Nanobody mutations against a bacterial BamE domain-containing protein

The target was a bacterial outer membrane protein assembly factor BamE domain-containing protein: MRKIWCLFLALTLWGCVTYGRDFGTTPVKNIQPNVTTQKEIFGYFGEPVRKGLDSGNETWTYSYHTYQIGQLVDSKELYVVFNKDGTVRSYSFTSK

The starting nanobody, numbered sequentially along its chain: EVQLVESGGGLVQAGGSLRLSCVASGITISNDLMAWYRQPPGNERDWVATIDDDRIFYADSVKGRFTVSRDNAKNTLYLQMNSLEPEDTATYYCWDSDHDIWGQGTLVTVSS

Computed backbone of the complex, before any changes:
Amino acid sequence: MRKIWCLFLALTLWGCVTYGRDFGTTPVKNIQPNVTTQKEIFGYFGEPVRKGLDSGNETWTYSYHTYQIGQLVDSKELYVVFNKDGTVRSYSFTSK
Amino acid sequence: EVQLVESGGGLVQAGGSLRLSCVASGITISNDLMAWYRQPPGNERDWVATIDDDRIFYADSVKGRFTVSRDNAKNTLYLQMNSLEPEDTATYYCWDSDHDIWGQGTLVTVSS
């Protein structure tokens, strides 16, 4: 069960729902394919919300979405694919 | 023996400030990739900030309010927390990536 928390708005605190886990977005530009390690990804972003496989390579997904009164107000996703040696193979990042 | 020990937590009013310390023993932490994490009551542990050599990164929710620093002479990592809000209430942990060790945590409670 995902926890629910809201941005503080002095007059409108109704209907806030969050999905996923908050993570910092600033370190994304420090990710270097074939250099940055899986341990460094953990240090920058913490525990992923999902682990999986992409064509046999381990993947980590970070996602955080916030809805207020049914409307999306914050969204960020980071998808990281690792090489077999534990370095980053590729990543994609989106935010709104 | 290798350990990290956090201190400086406590009860503070909203808008207040606290400085947390993470003292390392048995290892030298200069230049290590280290991070602060926090676990709000009843919730999962969240990333707060990372220091990697001289580069410092923050979770969006604390950016501009929290500052990480490291004192190599005292073998200590700090977290300066300003403009505290009730949602900052959590047990705060430091982590050293290079040695893969965690501290025991220090509780911060922010009351409104």
């Amino acid at each position: 069960m995902r926890k629910i928390w809201c941005l503080f708005l002095a007059l409108t605190l109704w209907g806030c729902v969050t999905y996923g886990r908050d993570f910092g977005t600033t370190p994304v530009k420090n990710i270097q394919p074939n250099v940055t390690t899986q341990k460094e990804i953990f240090g920058y972003f913490g525990e992923p919300v999902r682990k999986g496989l992409d064509s046999g390579n381990e993947t980590w997904t970070y996602s955080y979405h916030t809805y207020q009164i049914g409307q999306l107000v914050d969204s960020k996703e980071l998808y990281v694919v690792f090489n077999k040696d534990g370095t980053v193979r590729s990543y994609s990042f989106t935010s709104k | 023996e290798v350990q990290l020990v956090e201190s400086g937590g406590g009860l503070v009013q909203a808008g207040g400030s606290l400085r947390l310390s993470c003292v390392a023993s048995g290892i030298t932490i200069s230049n290590d990739l280290m991070a602060w994490y926090r676990q709000p009551p009843g919730n999962e542990r969240d990333w707060v900030a990372t220091i990697d050599d001289d580069r410092i990164f923050y979770a969006d929710s604390v950016k501009g309010r929290f500052t990480v620093s490291r004192d190599n002479a005292k073998n200590t990592l700090y977290l300066q927390m300003n403009s505290l809000e009730p949602e900052d209430t959590a047990t705060y942990y430091c982590w050293d990536s290079d040695h893969d060790i965690w501290g025991q945590g220090t509780l911060v409670t922010v009351s409104s």

Nobody measured binding here, so every structure and outcome below is a computed prediction.

Round 1. The predicted effect of Leu33Ile + Phe57Tyr on affinity was detrimental. These mutations moved a methyl branch in the binder's CDR1 and added a hydroxyl in CDR2. Neither the start nor the variant could be placed reliably on the target, so contacts offered no explanation. The start remained the working design.

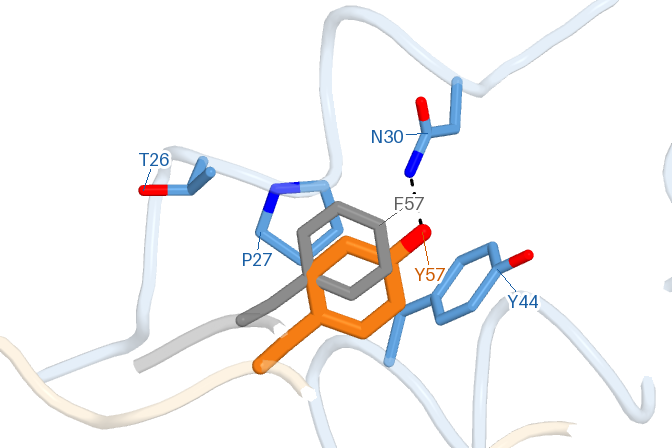
Phe57Tyr with target Thr26, Pro27, Asn30 and Tyr44, showing the old side chain in gray, the new one in orange and target residues in blue. These views use one predicted model apiece and draw its polar contacts as dashes; the text counts only contacts that most of the models share.

Round 2. The binder bearing Phe57Tyr + Ser97His was predicted to stick to the target worse than the working design. The CDR2 tyrosine now came with a polar ring in CDR3, but the docking stayed uncertain and the pair was dropped.

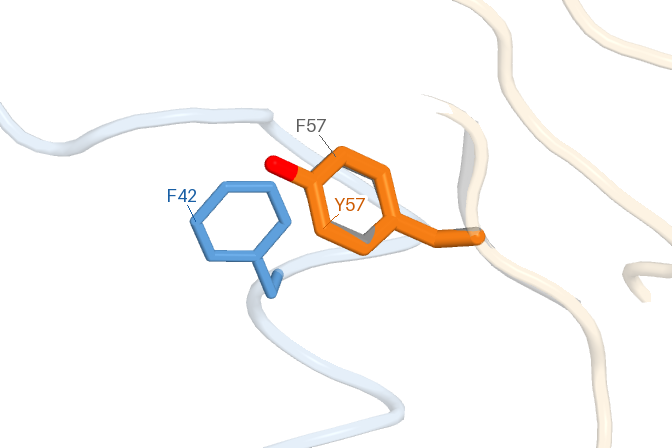
Phe57Tyr with target Phe42, the old binder overlaid on the new pose.

Round 3. On the prediction, Asp52Ile + Arg55Trp would make binding weaker. Two charged CDR2 residues became hydrophobic. Such side chains pay off when they have somewhere to bury themselves, and no dependable pose emerged to show such a place.

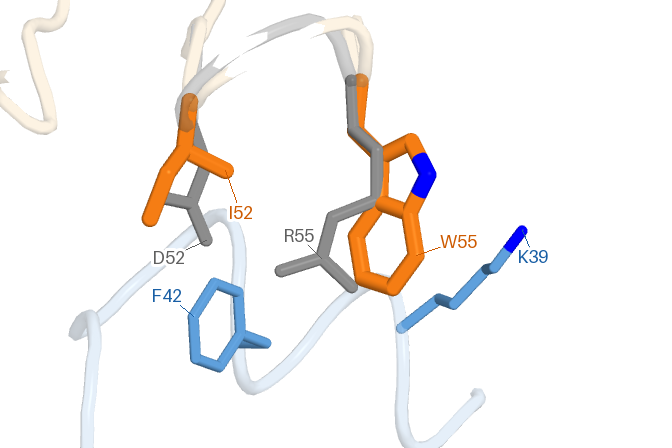
Asp52Ile + Arg55Trp with target Lys39 and Phe42, the old binder overlaid on the new pose.

Round 4. Ala59Gln + Trp95Met had a detrimental effect on computed affinity. CDR2 gained a polar amide and CDR3 traded a rigid ring system for a flexible chain. With the binder's position still unresolved, neither mutation could be singled out.

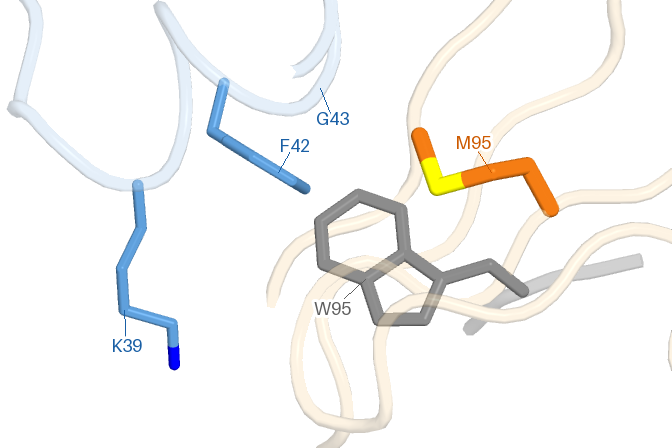
Trp95Met with target Lys39, Phe42 and Gly43.

Round 5. With Thr50Val + Phe57Trp + Tyr58Phe, the binder was expected to hold the target less well than the working design. Removing two hydroxyls and enlarging a ring made CDR2 greasier without settling how it met the target.

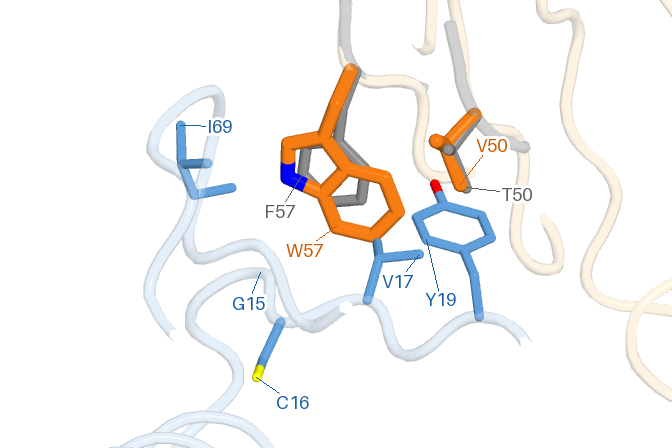
Phe57Trp + Thr50Val with target Cys16, Val17, Tyr19 and Ile69, the old binder overlaid on the new pose.

Round 6. Asp52Tyr + Arg55Leu + Tyr58Gln would weaken binding, according to the prediction. This again stripped two charges from CDR2, and also replaced an aromatic ring with an amide. There were still no trustworthy contacts to interpret.

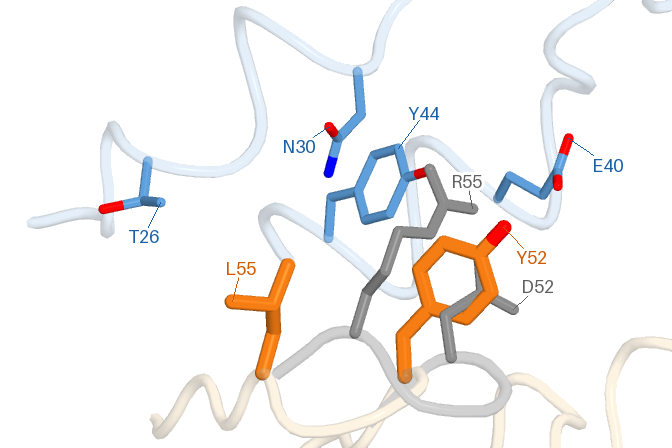
Asp52Tyr + Arg55Leu with target Thr26, Asn30, Glu40 and Tyr44.

Round 7. The modelled effect of Thr50Tyr + Asp52Ser + Trp95Gln on affinity was unfavorable. CDR2 gained a ring and lost a charge, while CDR3 gave up its tryptophan. The pose remained doubtful, leaving the cause unknown.

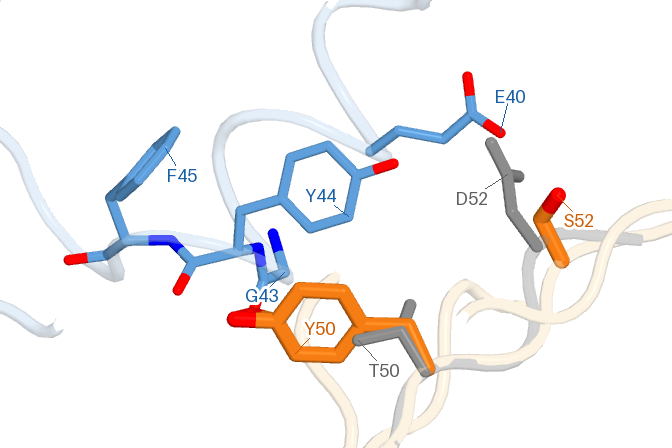
Thr50Tyr + Asp52Ser with target Glu40, Gly43, Tyr44 and Phe45, the old binder overlaid on the new pose.

Round 8. A binder carrying Arg55Gly + Ser97Thr + Asp100Leu was predicted to stick worse than the working design. Removing a charge from each of CDR2 and CDR3 and adding a methyl at position 97 produced no convincing complex. The starting sequence stayed in place.

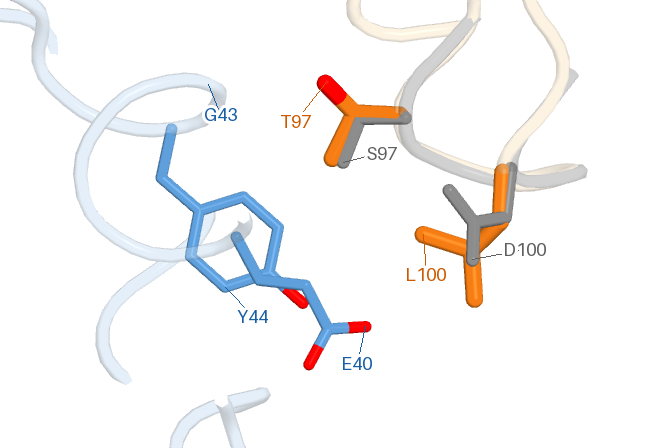
Ser97Thr + Asp100Leu with target Glu40, Gly43 and Tyr44, the old binder overlaid on the new pose.

Round 9. On this prediction, Ala59Val + Ser97Trp would make binding far stronger. A well-defined complex appeared. In CDR2, Val59 rested against Asp22 and Phe23 in a target loop, while in CDR3, Trp97 lay against Lys39 and Phe42 in a target helix. A broad indole can cover both a phenyl ring and the hydrocarbon stem of a lysine, and valine offers more nonpolar surface than alanine. Both plausibly helped anchor the binder, though their shares could not be separated. This became the working design.

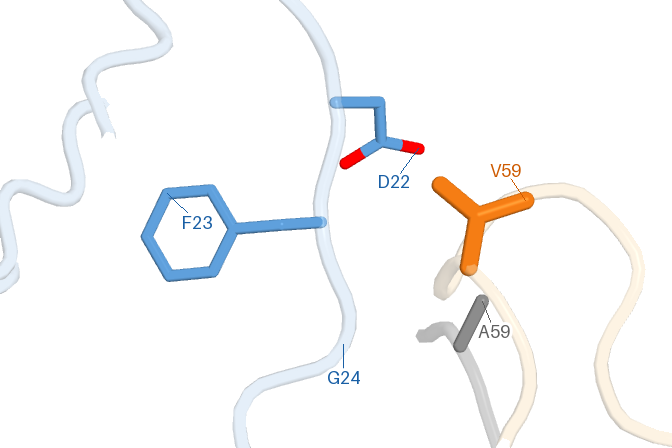
Ala59Val with target Asp22, Phe23 and Gly24.

Round 10. The predicted effect of Leu33Tyr + Tyr58Arg + Asp98Glu on affinity was severely detrimental, and the defined pose was lost. Binder Leu33 had nestled against target Lys39 and Phe42, Asp98 had formed a salt bridge with that same lysine, and Tyr58 had only grazed target Gly24. A bulkier residue at 33 or a longer acid at 98 may have spoiled the fit around the lysine. The set was discarded.

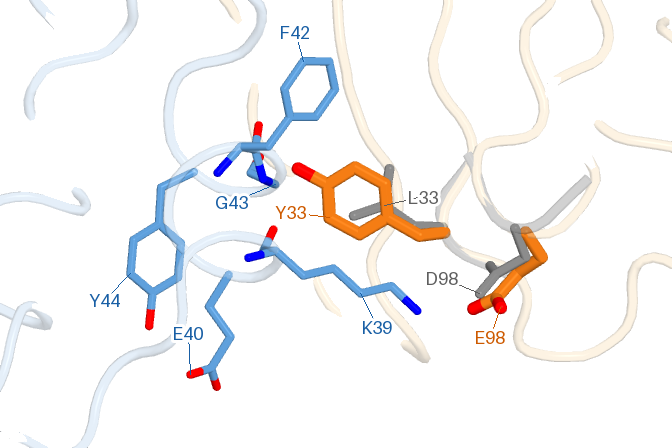
Leu33Tyr + Asp98Glu with target Lys39, Glu40 and Phe42, the variant overlaid on the earlier design's pose.

Round 11. The binder bearing Arg55Thr + Trp95Tyr was expected to stick less well than the working design. Binder Arg55 had paired with target Glu40, whereas the short, neutral threonine made no lasting contact. Tyr95 still met target Phe42, as the tryptophan had, and framework Glu87 picked up a contact with target Leu7. The lost salt bridge, the smaller ring or both could explain the decline, and neither mutation was kept.

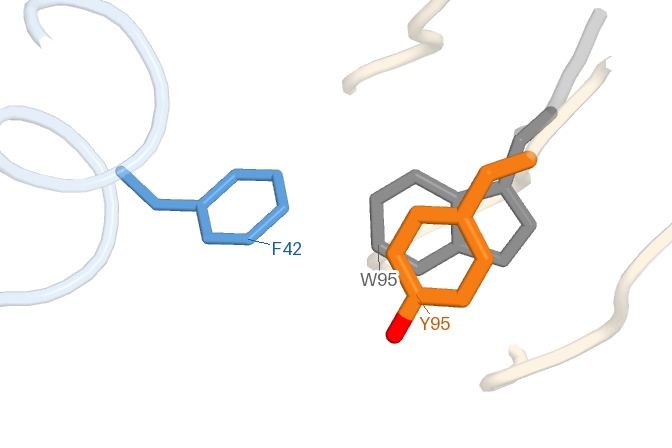
Trp95Tyr with target Phe42.

Round 12. By the prediction, Phe57Tyr + Tyr58Ile would leave binding about the same. Binder Tyr57 sat against target Pro27, Gly43 and Tyr44 just as phenylalanine had, and position 58 still only brushed target Gly24. Framework Asp60 gained hydrogen bonds to target Thr25, including its backbone, while the binder's Leu33 lost target Phe42 and its Arg55 lost target Glu40. These shifts may have cancelled out. The working design was unchanged.

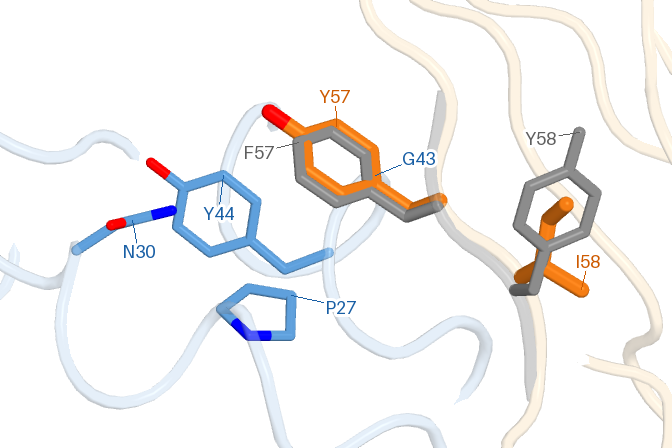
Phe57Tyr + Tyr58Ile with target Pro27, Asn30, Gly43 and Tyr44.

Round 13. Thr50Ile + Arg55Leu + Tyr58Trp was strongly detrimental to computed affinity. The variant no longer docked reliably and was set aside. Binder Thr50 had lain against target Gly43, where the absence of a side chain allows a close approach, so isoleucine may have been too big. Leu55 also could not make the salt bridge to target Glu40, and Trp58 added bulk at the rim. Any of these could have contributed.

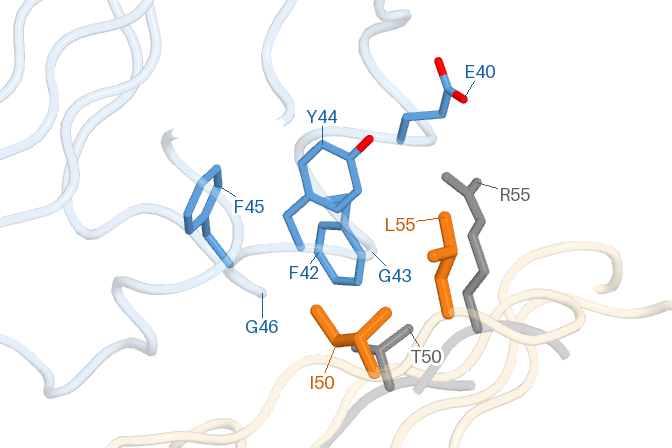
Thr50Ile + Arg55Leu with target Glu40, Phe42, Gly43 and Tyr44, the variant overlaid on the earlier design's pose.

Round 14. The binder with Ile56Thr + Tyr58Asn + His99Arg was predicted to stick better than the working design. The contacts did little to explain why. Positions 56 in CDR2 and 99 in CDR3 had no persistent target partner before or after, and Asn58 skimmed target Gly24 as tyrosine had. The backbone of binder Asp60 did gain a hydrogen bond to target Asp22, so the benefit may have been indirect. All three mutations were carried forward.

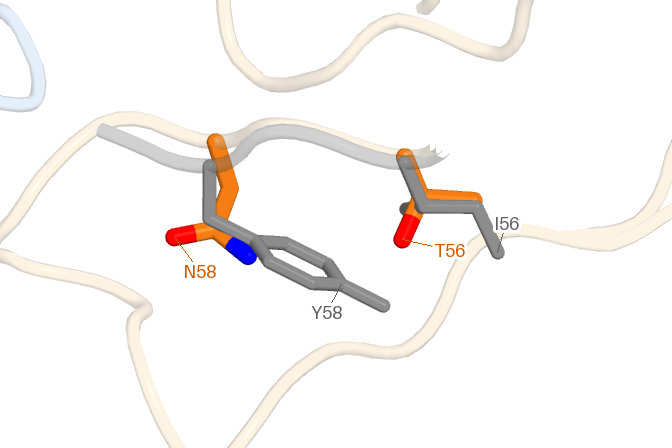
Tyr58Asn + Ile56Thr, with no target residue near enough to draw.

Round 15. On this prediction, Thr50Ser + Trp97Met + Asp98Gln would make binding much weaker. No reliable pose survived. Methionine lacked the flat face that Trp97 had laid on target Lys39 and Phe42, and glutamine lacked the charge that had paired Asp98 with the lysine. Serine also trimmed the side chain touching target Gly43. Disrupting the CDR3 grip on the helix seemed the likeliest cause, and the set was dropped.

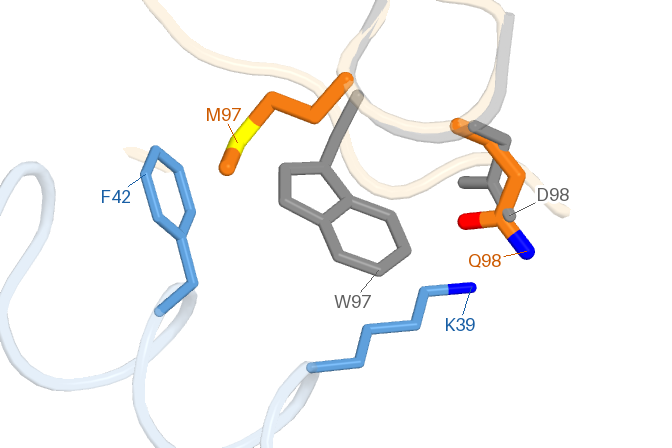
Trp97Met + Asp98Gln with target Lys39 and Phe42, the variant overlaid on the earlier design's pose.

Round 16. The predicted effect of Thr50Gly + Asn58Glu on affinity was beneficial. Gly50 gave up threonine's contact with target Gly43, Glu58 remained at the fringe by target Gly24, and binder Leu33 lost touch with target Phe42. The gains were in the framework, where Asp46 formed a salt bridge with target Arg21 and Asp60 a hydrogen bond with target Thr25. Clearing space at 50 may have let the binder settle differently, although Glu58 could equally have mattered. Both entered the working design.

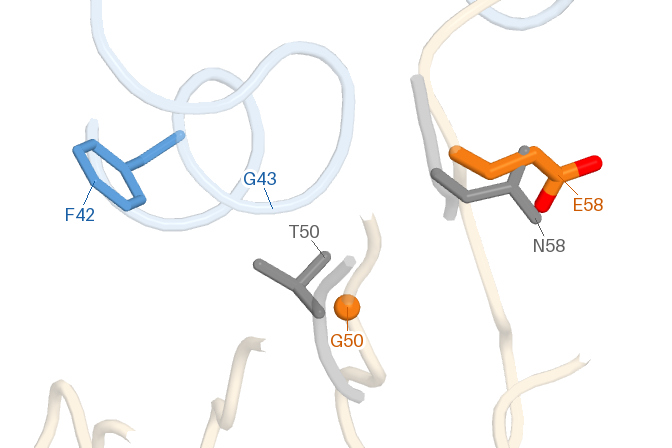
Thr50Gly + Asn58Glu with target Phe42 and Gly43.

Round 17. The binder bearing Leu33Ile + Arg55Tyr was expected to stick far worse than the working design. Its placement became uncertain. Leu33 had been lying on target Lys39 and Gly43, and isoleucine, branched nearer the backbone, may have fitted that surface poorly. Tyr55 could not replace the salt bridge to target Glu40. Round 12 had lost that bridge without a net cost, so it may not be the whole explanation. Neither mutation was kept.

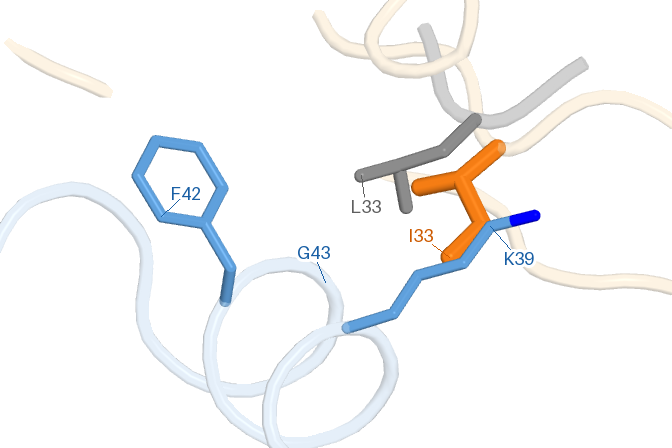
Leu33Ile with target Lys39, Phe42 and Gly43.

Round 18. Phe57Met + Trp97Thr would weaken binding greatly, according to the prediction. The pose dissolved with the removal of two binder rings: Phe57 from target Pro27, Gly43 and Tyr44, and Trp97 from target Lys39 and Phe42. Flexible methionine and small threonine probably could not cover these patches as well, so the working design kept both aromatics.

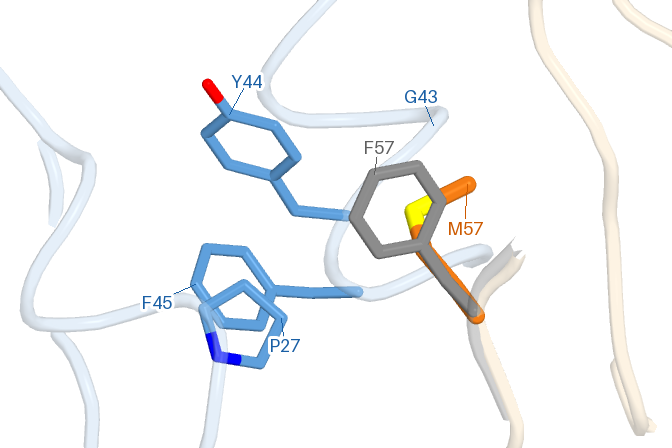
Phe57Met with target Pro27, Gly43, Tyr44 and Phe45, the variant overlaid on the earlier design's pose.

Round 19. The modelled effect of Phe57Ser + Glu58Asp on affinity was heavily detrimental. Ser57 still touched target Tyr44 and hydrogen-bonded to its backbone, but no longer reached target Pro27 or Gly43. Asp58 stayed marginal at target Gly24, and binder Leu33 regained target Phe42. Since the contact at 58 hardly changed, the likely lesson was that a hydrogen bond could not repay the loss of the ring's packing. The pair was discarded.

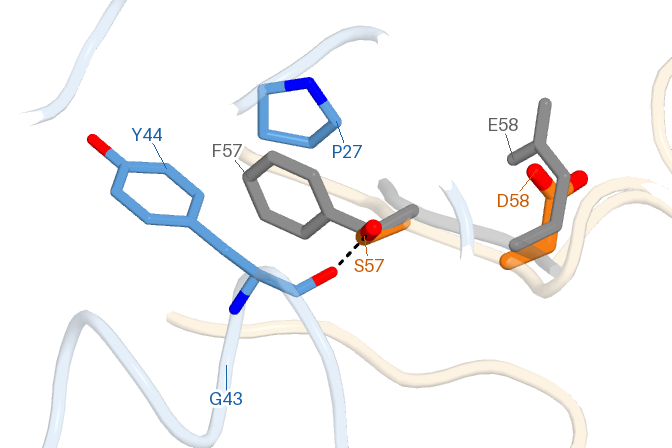
Phe57Ser + Glu58Asp with target Pro27, Gly43 and Tyr44.

The best design overall came from round 16. It carried Thr50Gly + Ile56Thr + Tyr58Glu + Ala59Val + Ser97Trp + His99Arg, had a confidently modelled interface and was predicted to bind far better than the start: EVQLVESGGGLVQAGGSLRLSCVASGITISNDLMAWYRQPPGNERDWVAGIDDDRTFEVDSVKGRFTVSRDNAKNTLYLQMNSLEPEDTATYYCWDWDRDIWGQGTLVTVSS

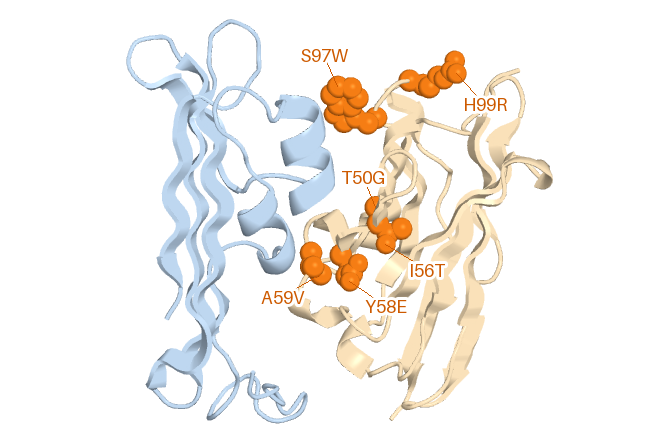
The whole final complex, with the target pale blue, the binder pale orange and side chains that differ from the start as orange spheres.

The predictions favor a binder that covers the target's Lys39 to Phe45 stretch with large nonpolar side chains. That means tryptophan at binder position 97 against Lys39 and Phe42, Trp95 against Phe42, Leu33 against Lys39 and Gly43, and phenylalanine or tyrosine at 57 against Pro27, Gly43 and Tyr44. Framework Trp47 adds cover over target Phe42, Phe45 and Gly46. Matching charges border this patch, with binder Asp98 meeting target Lys39 and binder Arg55 meeting target Glu40.

At the target's Arg21 to Thr25 segment, the predictions favor a compact hydrophobe such as Val59, supported by polar framework residues. Binder Glu44 and Asp46 paired with target Arg21, and Ser61 hydrogen-bonded to target Asp22. Binder Asp60 bonded to target Asp22, Thr25 and Lys76, despite lying close to the like charge of Asp22. Elsewhere, binder Tyr37 hydrogen-bonded to target Glu47 and binder Glu85 paired with target Lys3. Binder positions 56, 58 and 99 made little or no direct contact.

The predictions argue against losing the rings at binder positions 57 and 97, adding bulk at 50, or replacing Leu33, Arg55 or Asp98. Every mutation was tested alongside others, so these preferences for individual positions remain inferences.